A tyrosine on a loop, set among serines, aspartates and a second tyrosine, marks this site on a low-complexity protein from Leptolyngbya sp. Heron Island J. The binder is a helical minibinder of 86 residues. Every complex described here is a computed model, and every outcome is a prediction rather than a measurement.

Target sequence: MTKENSTKGNAAMNIKRLGSLSVMIIVTWLGVQNTAFSQLRILSPRDRLLRYNECPRCDLIRTDLSYLDLRGADLRGADLRQADLSYSDLSYSDLRGADLRGAITEGTIFNFIRR

Starting binder: NEDERLEKLYKKMIEDAKKFLEKVKEKAKKKGFEEELAEVIEEIEKSIEKLDSVDPEGAINKENMNLLRKVVRKLKDILKDLDEQQ

Predicted complex (target, then binder):
């Protein structure tokens, strides 16, 4: 007689521990793009910038944009006050009308920007 | 000069990658996600080792710098997600 083990209980506990953190890590790591479901989600300004390399007139106040490849990004009119842009590459980006007051720019590359 | 500045920037980002990797390992262990993150951590560690081994010409290469940015960014995102786990 085989013992029914607590595998179901362990799986349930693993699911709880895998909450949103684990789902996000697994999806990103495996490269699985979502289905139509993710196409229905409204992207945050940060996620919009990361996905499309554009966020004109976006509210990016105090946003962590550090260590990013933002080459050629369209950030016209973006509110980047107190954003963390440290160690990001903004080469060739369009920053006309953007507000960078208080942004952290240590190690940021601004080559050939429009401003 | 520009090459010297870029090489220093690259070395700083290597230091940051190593620092954040250790923080991710510590927090994953503390929060009980060590097994779930093992493959990602191993892949990131190998990427850091490869990027750390470049010569000075490799350290000023823009694509290598952007790969290194991706590594650091990924580690920071994992760390933030671990910090928010309840």
């Amino acid at each position: 007689m085989t013992k029914e083990n607590s595998t179901k209980g362990n799986a349930a506990m693993n699911i709880k521990r895998l909450g949103s953190l684990s789902v996000m890590i697994i999806v990103t790591w495996l490269g699985v793009q979502n289905t139509a479901f993710s196409q229905l989600r409204i992207l945050s300004p940060r996620d919009r910038l990361l996905r499309y390399n554009e966020c004109p007139r976006c509210d990016l106040i105090r946003t962590d944009l550090s260590y990013l490849d933002l080459r050629g990004a369209d950030l016209r009119g973006a509110d980047l006050r107190q954003a963390d842009l440290s160690y990001s590459d903004l080469s060739y980006s369009d920053l006309r009308g953007a507000d960078l007051r208080g942004a952290i720019t240590e190690g940021t590359i601004f080559n050939f920007i429009r401003r | 000069n520009e090459d010297e500045r870029l090489e220093k920037l690259y070395k700083k980002m290597i230091e940051d990658a190593k620092k954040f990797l250790e923080k991710v390992k510590e927090k994953a262990k503390k929060k009980g996600f060590e097994e779930e993150l093992a493959e990602v951590i191993e892949e990131i560690e190998k990427s850091i080792e490869k990027l750390d081994s470049v010569d000075p010409e490799g350290a000023i290469n823009k694509e290598n710098m952007n790969l290194l940015r991706k590594v650091v960014r990924k580690l920071k995102d994992i760390l933030k997600d671990l910090d928010e786990q309840q």

At the start, the binder's first and fourth helices meet the target around Tyr67 and Tyr87. Each variant makes a replacement in the incumbent, the best binder so far.

Will histidine in place of Asp16 let the binder engage the target more strongly? Yes, the prediction is stronger binding. On the first helix, aspartate rests against target Tyr67 and hydrogen-bonds to it. Histidine keeps the bond but leans on target Tyr87, and in the shifted pose binder Lys12 gains a salt bridge to target Glu106. A polar ring may suit these tyrosines better than a carboxylate does. This variant becomes the incumbent.

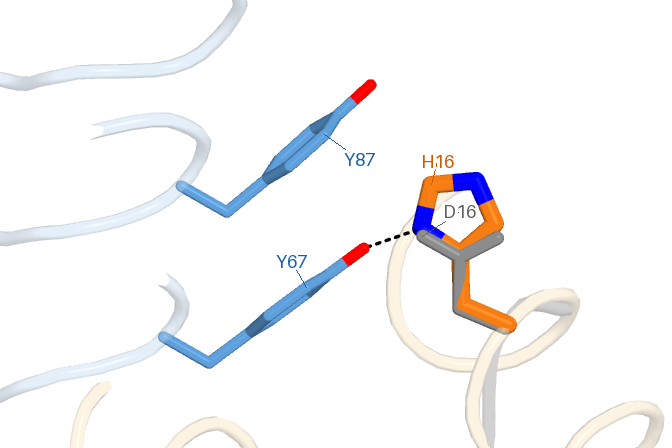
Histidine (orange) in place of Asp16 (gray), with target Tyr67 and Tyr87 in blue. The close-ups each come from a single predicted structure, whose polar contacts are dashed; a bond that most other predictions lack is treated as absent in the text.

Is predicted binding worse or better with alanine in place of Gln85? Neither; it is about the same. In the incumbent, this glutamine near the chain's end has no lasting target contact, and alanine only grazes target Leu21. The incumbent stays.

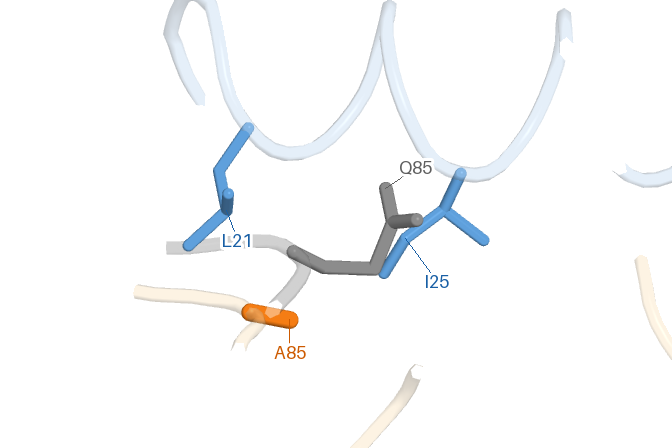
Alanine in place of Gln85, with target Leu21 and Ile25.

In short, what is the expected effect of glutamine in place of Asn1? Essentially none is expected. The pose moves, but neither amide at the binder's tip settles against the target. Asparagine is retained.

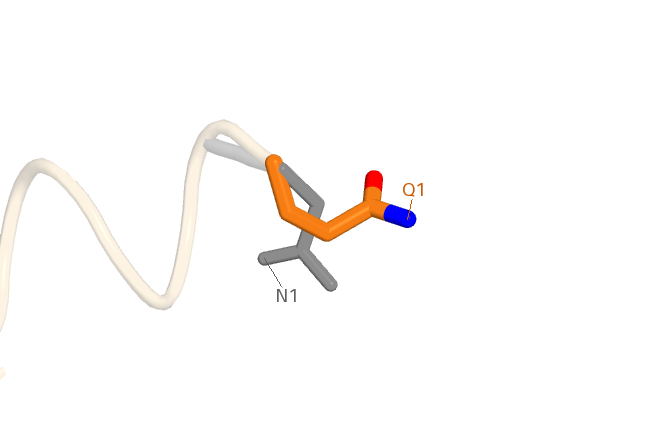
Glutamine in place of Asn1, with no target residue near enough to draw.

A colleague asks: with phenylalanine in place of Arg69, does the variant bind more poorly or more strongly than the incumbent? Far more poorly, by prediction. From the fourth helix, arginine lies against target Tyr67 and Asp89 and hydrogen-bonds to the backbone of target Tyr87. The variant cannot be placed reliably, so its contacts are unknown, but phenylalanine offers neither a positive charge nor a side-chain hydrogen bond. Arginine stays.

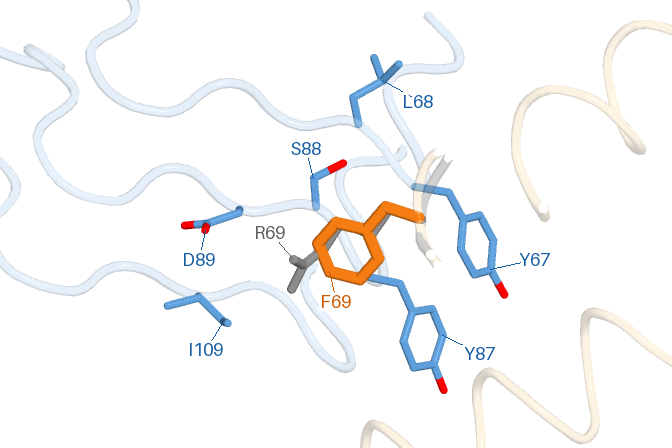
Phenylalanine in place of Arg69, overlaid on the earlier pose, with target residues including Tyr67, Tyr87 and Asp89.

Will proline in place of Leu6 strengthen the binder's hold? No, modelled binding is about as strong. Leucine's faint contact with target Ile109 disappears, and binder Leu9 leaves target Gly107. Proline usually disturbs a helix, but may be tolerated this near the beginning of the first one. The replacement is not kept.

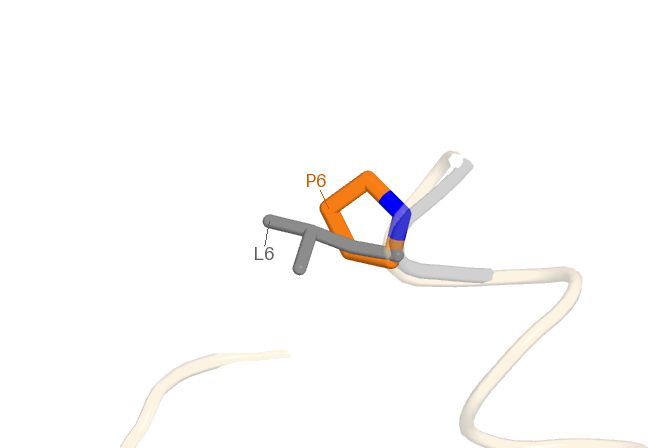
Proline in place of Leu6, with no target residue close enough to show.

Is binding worse or better with tryptophan in place of Leu51? It is predicted to be worse. Neither residue at this second-helix position holds a contact with the target, yet the pose shifts, and binder Arg69 trades its contact with target Asp89 for one with Leu68. The bulky ring may disturb the binder's own packing and so alter the interface indirectly. Leucine stays.

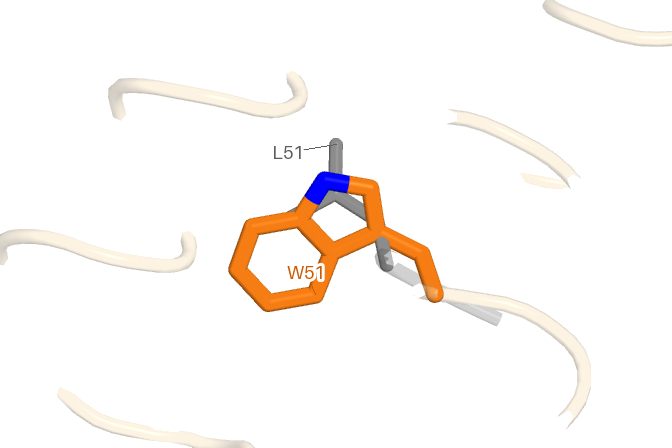
Tryptophan in place of Leu51, with no target residue within drawing range.

What should we expect from leucine in place of Glu36? No real change in binding is expected. Glutamate, on the second helix, only brushes target Asn10, and leucine finds no steady partner, so little seems to be at stake. The incumbent stands.

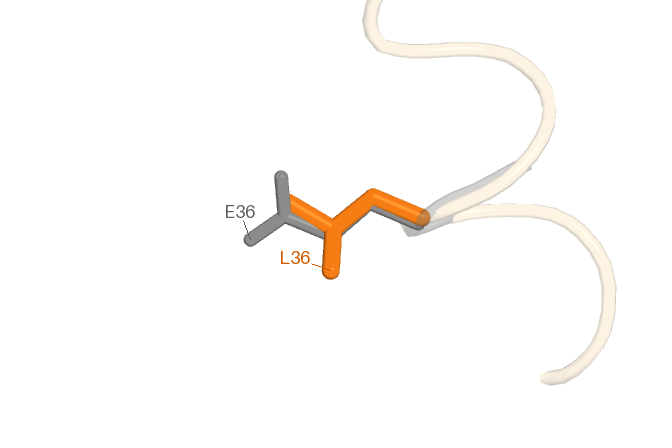
Leucine in place of Glu36, with no target residue near enough to appear.

How would you answer a colleague who asks whether isoleucine in place of Leu9 weakens or strengthens binding? The variant is predicted to bind more strongly. Both side chains reach from the first helix to target Tyr87 and Gly107, but isoleucine gives up target Ile109. As the pose adjusts, binder Leu6 settles against that residue and binder Glu2 hydrogen-bonds to target Asn111. Salt bridges from binder Lys12 to target Glu106 and binder Glu63 to target Arg71 are lost. Branching nearer the backbone may seat the helix better, though this mixed exchange points to no single cause. The variant, carrying His16 and Ile9, becomes the incumbent.

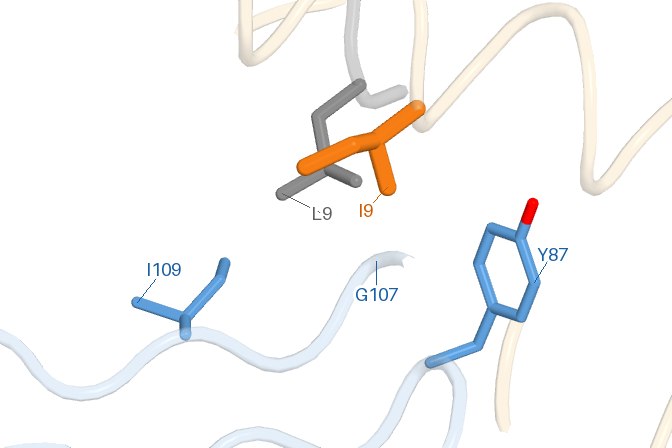
Isoleucine in place of Leu9, with target Tyr87, Gly107 and Ile109.

Will glutamine in place of Asn1 help this new incumbent engage more strongly? No, computed binding is again about as strong. The first residue still forms no stable contact with either side chain, and asparagine remains.

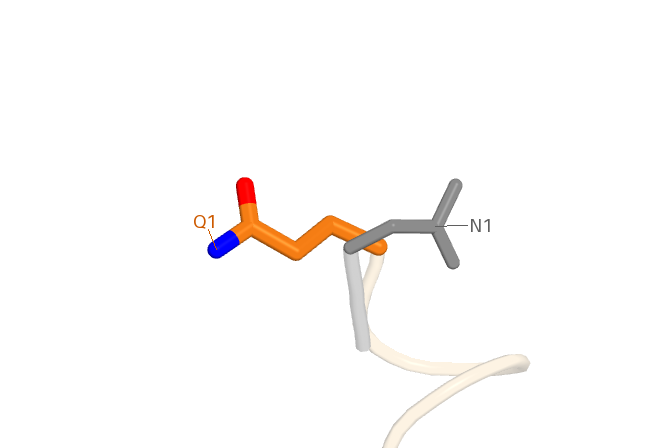
Glutamine in place of Asn1, again with no target residue close enough to draw.

Is modelled binding worse or better with asparagine in place of Arg73? Worse. From the fourth helix, arginine forms a salt bridge with target Asp64, hydrogen-bonds to both the side chain and backbone of target Ser66, and rests on target Leu68. Asparagine instead lies against target Tyr67 and bonds to its backbone, while binder Lys76 comes away from that tyrosine. The short, neutral amide avoids the like charge of nearby target Arg46, but this apparently cannot repay the lost polar network. Arginine stays.

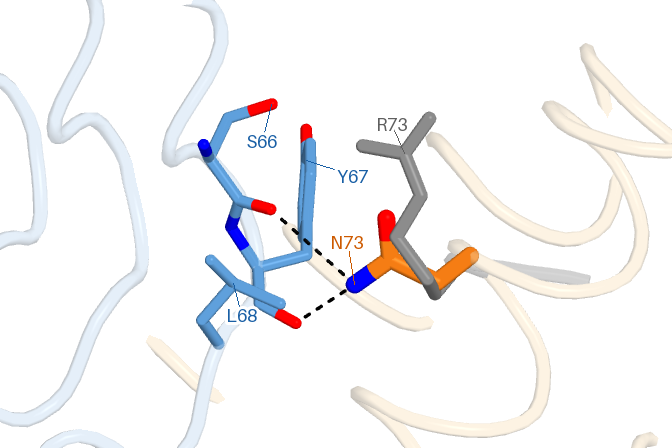
Asparagine in place of Arg73, with target Ser66, Tyr67 and Leu68.

Briefly, what is the expected effect of leucine in place of Arg69? It is expected to diminish binding greatly. Leucine still touches target Tyr67 and now meets target Asp69, but the contact with target Asp89 and the hydrogen bond to the backbone of target Tyr87 are gone. A hydrocarbon side chain is probably a poor match for this acidic, polar patch. The incumbent is unchanged.

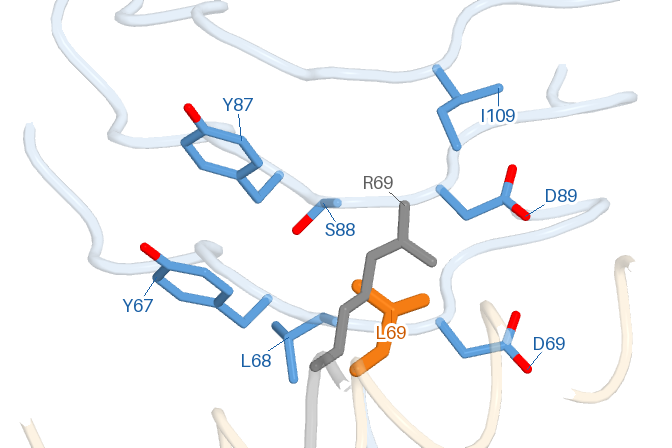
Leucine in place of Arg69, with target residues including Tyr67, Asp69, Tyr87 and Asp89.

A colleague wonders: does the variant with lysine in place of Glu2 bind more poorly than the incumbent? No, predicted binding is comparable. The first helix loses its hydrogen bond to target Asn111, and binder Leu6 comes away from target Ile109. Both contacts arrive with Ile9, so they are probably not the main reason that replacement helps. Glutamate is retained.

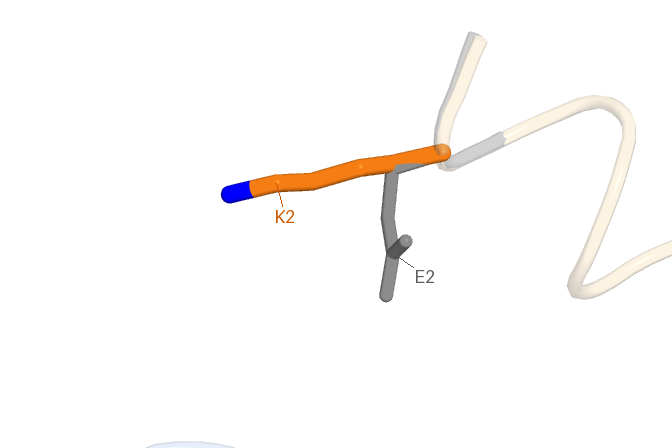
Lysine in place of Glu2, with no target residue near enough to show.

Will phenylalanine in place of Val72 let the binder engage the target more strongly? No, it is predicted to engage far less strongly. Both residues press on target Tyr67 from the fourth helix, but with phenylalanine the binder adopts a different pose. The space beside the tyrosine seems to fit a compact side chain, and a large ring may push the surrounding interface out of register. Valine stays.

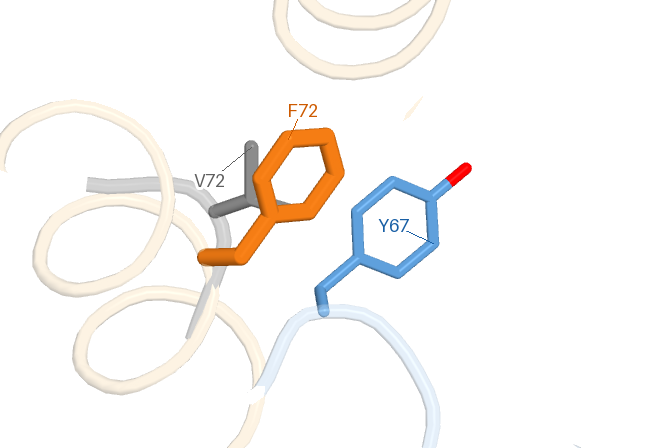
Phenylalanine in place of Val72, with target Tyr67.

Is binding worse or better with isoleucine in place of Met13? The computed answer is worse. Either residue on the first helix touches both target Tyr67 and Tyr87, but the pose shifts and binder Lys76 loses its hydrogen bond to target Ser66. Flexible, unbranched methionine may fit against the two rings in a way that stiffer isoleucine cannot. Methionine is kept.

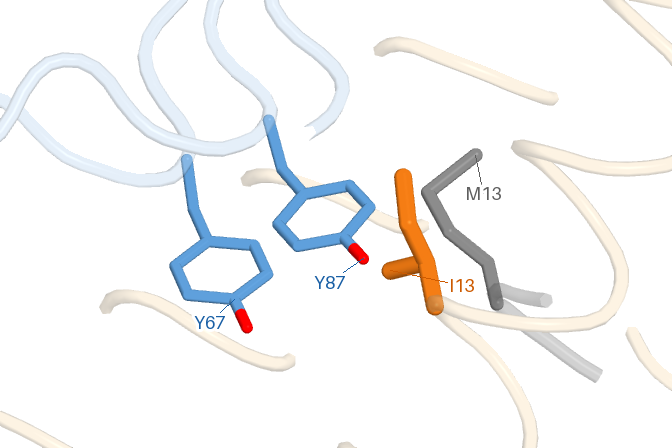
Isoleucine in place of Met13, with target Tyr67 and Tyr87.

What effect on binding should we expect from histidine in place of Lys70? Little or none is expected. Although it follows Arg69 on the binder's fourth helix, this lysine has no lasting partner on the target, and histidine merely skims target Asn10. The incumbent stands.

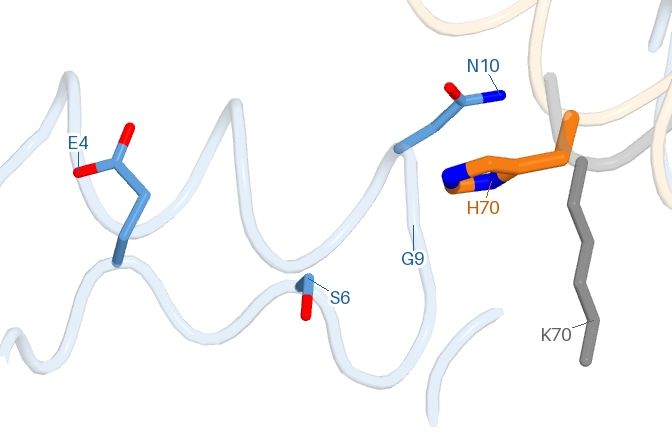
Histidine in place of Lys70, with target Glu4, Ser6, Gly9 and Asn10.

What would you tell a colleague who asks whether tryptophan in place of Arg69 weakens or strengthens binding? It is predicted to weaken it greatly. Tryptophan keeps the contacts with target Tyr67 and Asp89, and even the hydrogen bond to the backbone of target Tyr87, while adding a contact with target Asp69. In the shifted pose, binder Asn66 leaves that aspartate to bond with target Arg71, and binder His16 settles on target Tyr67. These contacts alone do not explain the loss. Like phenylalanine and leucine, however, tryptophan is uncharged, which suggests that arginine's positive charge matters beside the target's aspartates. Arginine stays.

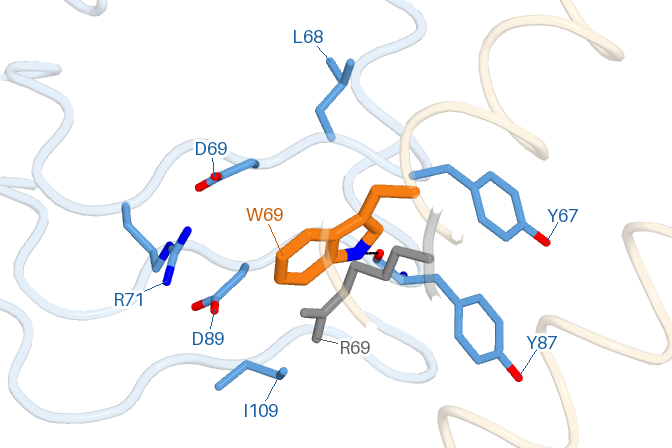
Tryptophan in place of Arg69, with target residues including Tyr67, Asp69, Arg71, Tyr87 and Asp89.

The best design overall has histidine in place of Asp16 and isoleucine in place of Leu9. It is predicted to bind far better than the starting binder, and its interface is modelled with confidence.

Final binder: NEDERLEKIYKKMIEHAKKFLEKVKEKAKKKGFEEELAEVIEEIEKSIEKLDSVDPEGAINKENMNLLRKVVRKLKDILKDLDEQQ

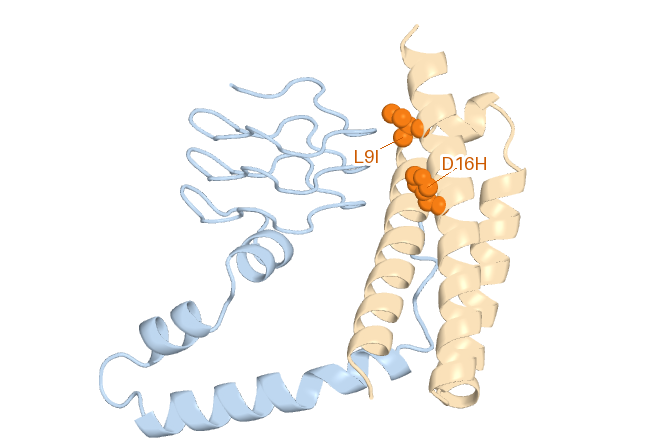
The whole final complex, with the target pale blue, the binder pale orange, and binder Ile9 and His16 as orange spheres.

The predictions favor a binder whose first and fourth helices gather around target Tyr67 and Tyr87. On the first helix, they favor branched Ile9 against target Tyr87 and Gly107, flexible Met13 across both tyrosines, and a ring that can hydrogen-bond at His16. On the fourth, they favor compact Val72 beside target Tyr67 and long, positive side chains facing the acidic loops: Arg69 near target Asp89, and Arg73 reaching target Asp64 and Ser66. Binder Lys76 shares those last two partners, though no variant tests it.

The replacements tried at binder positions 1, 2, 6, 36, 70 and 85 make little predicted difference. What the predictions disfavor is an uncharged hydrophobic residue at 69, a short amide at 73, a large ring at 72, branching near the backbone at 13, and added bulk at 51, even though that position holds no contact with the target.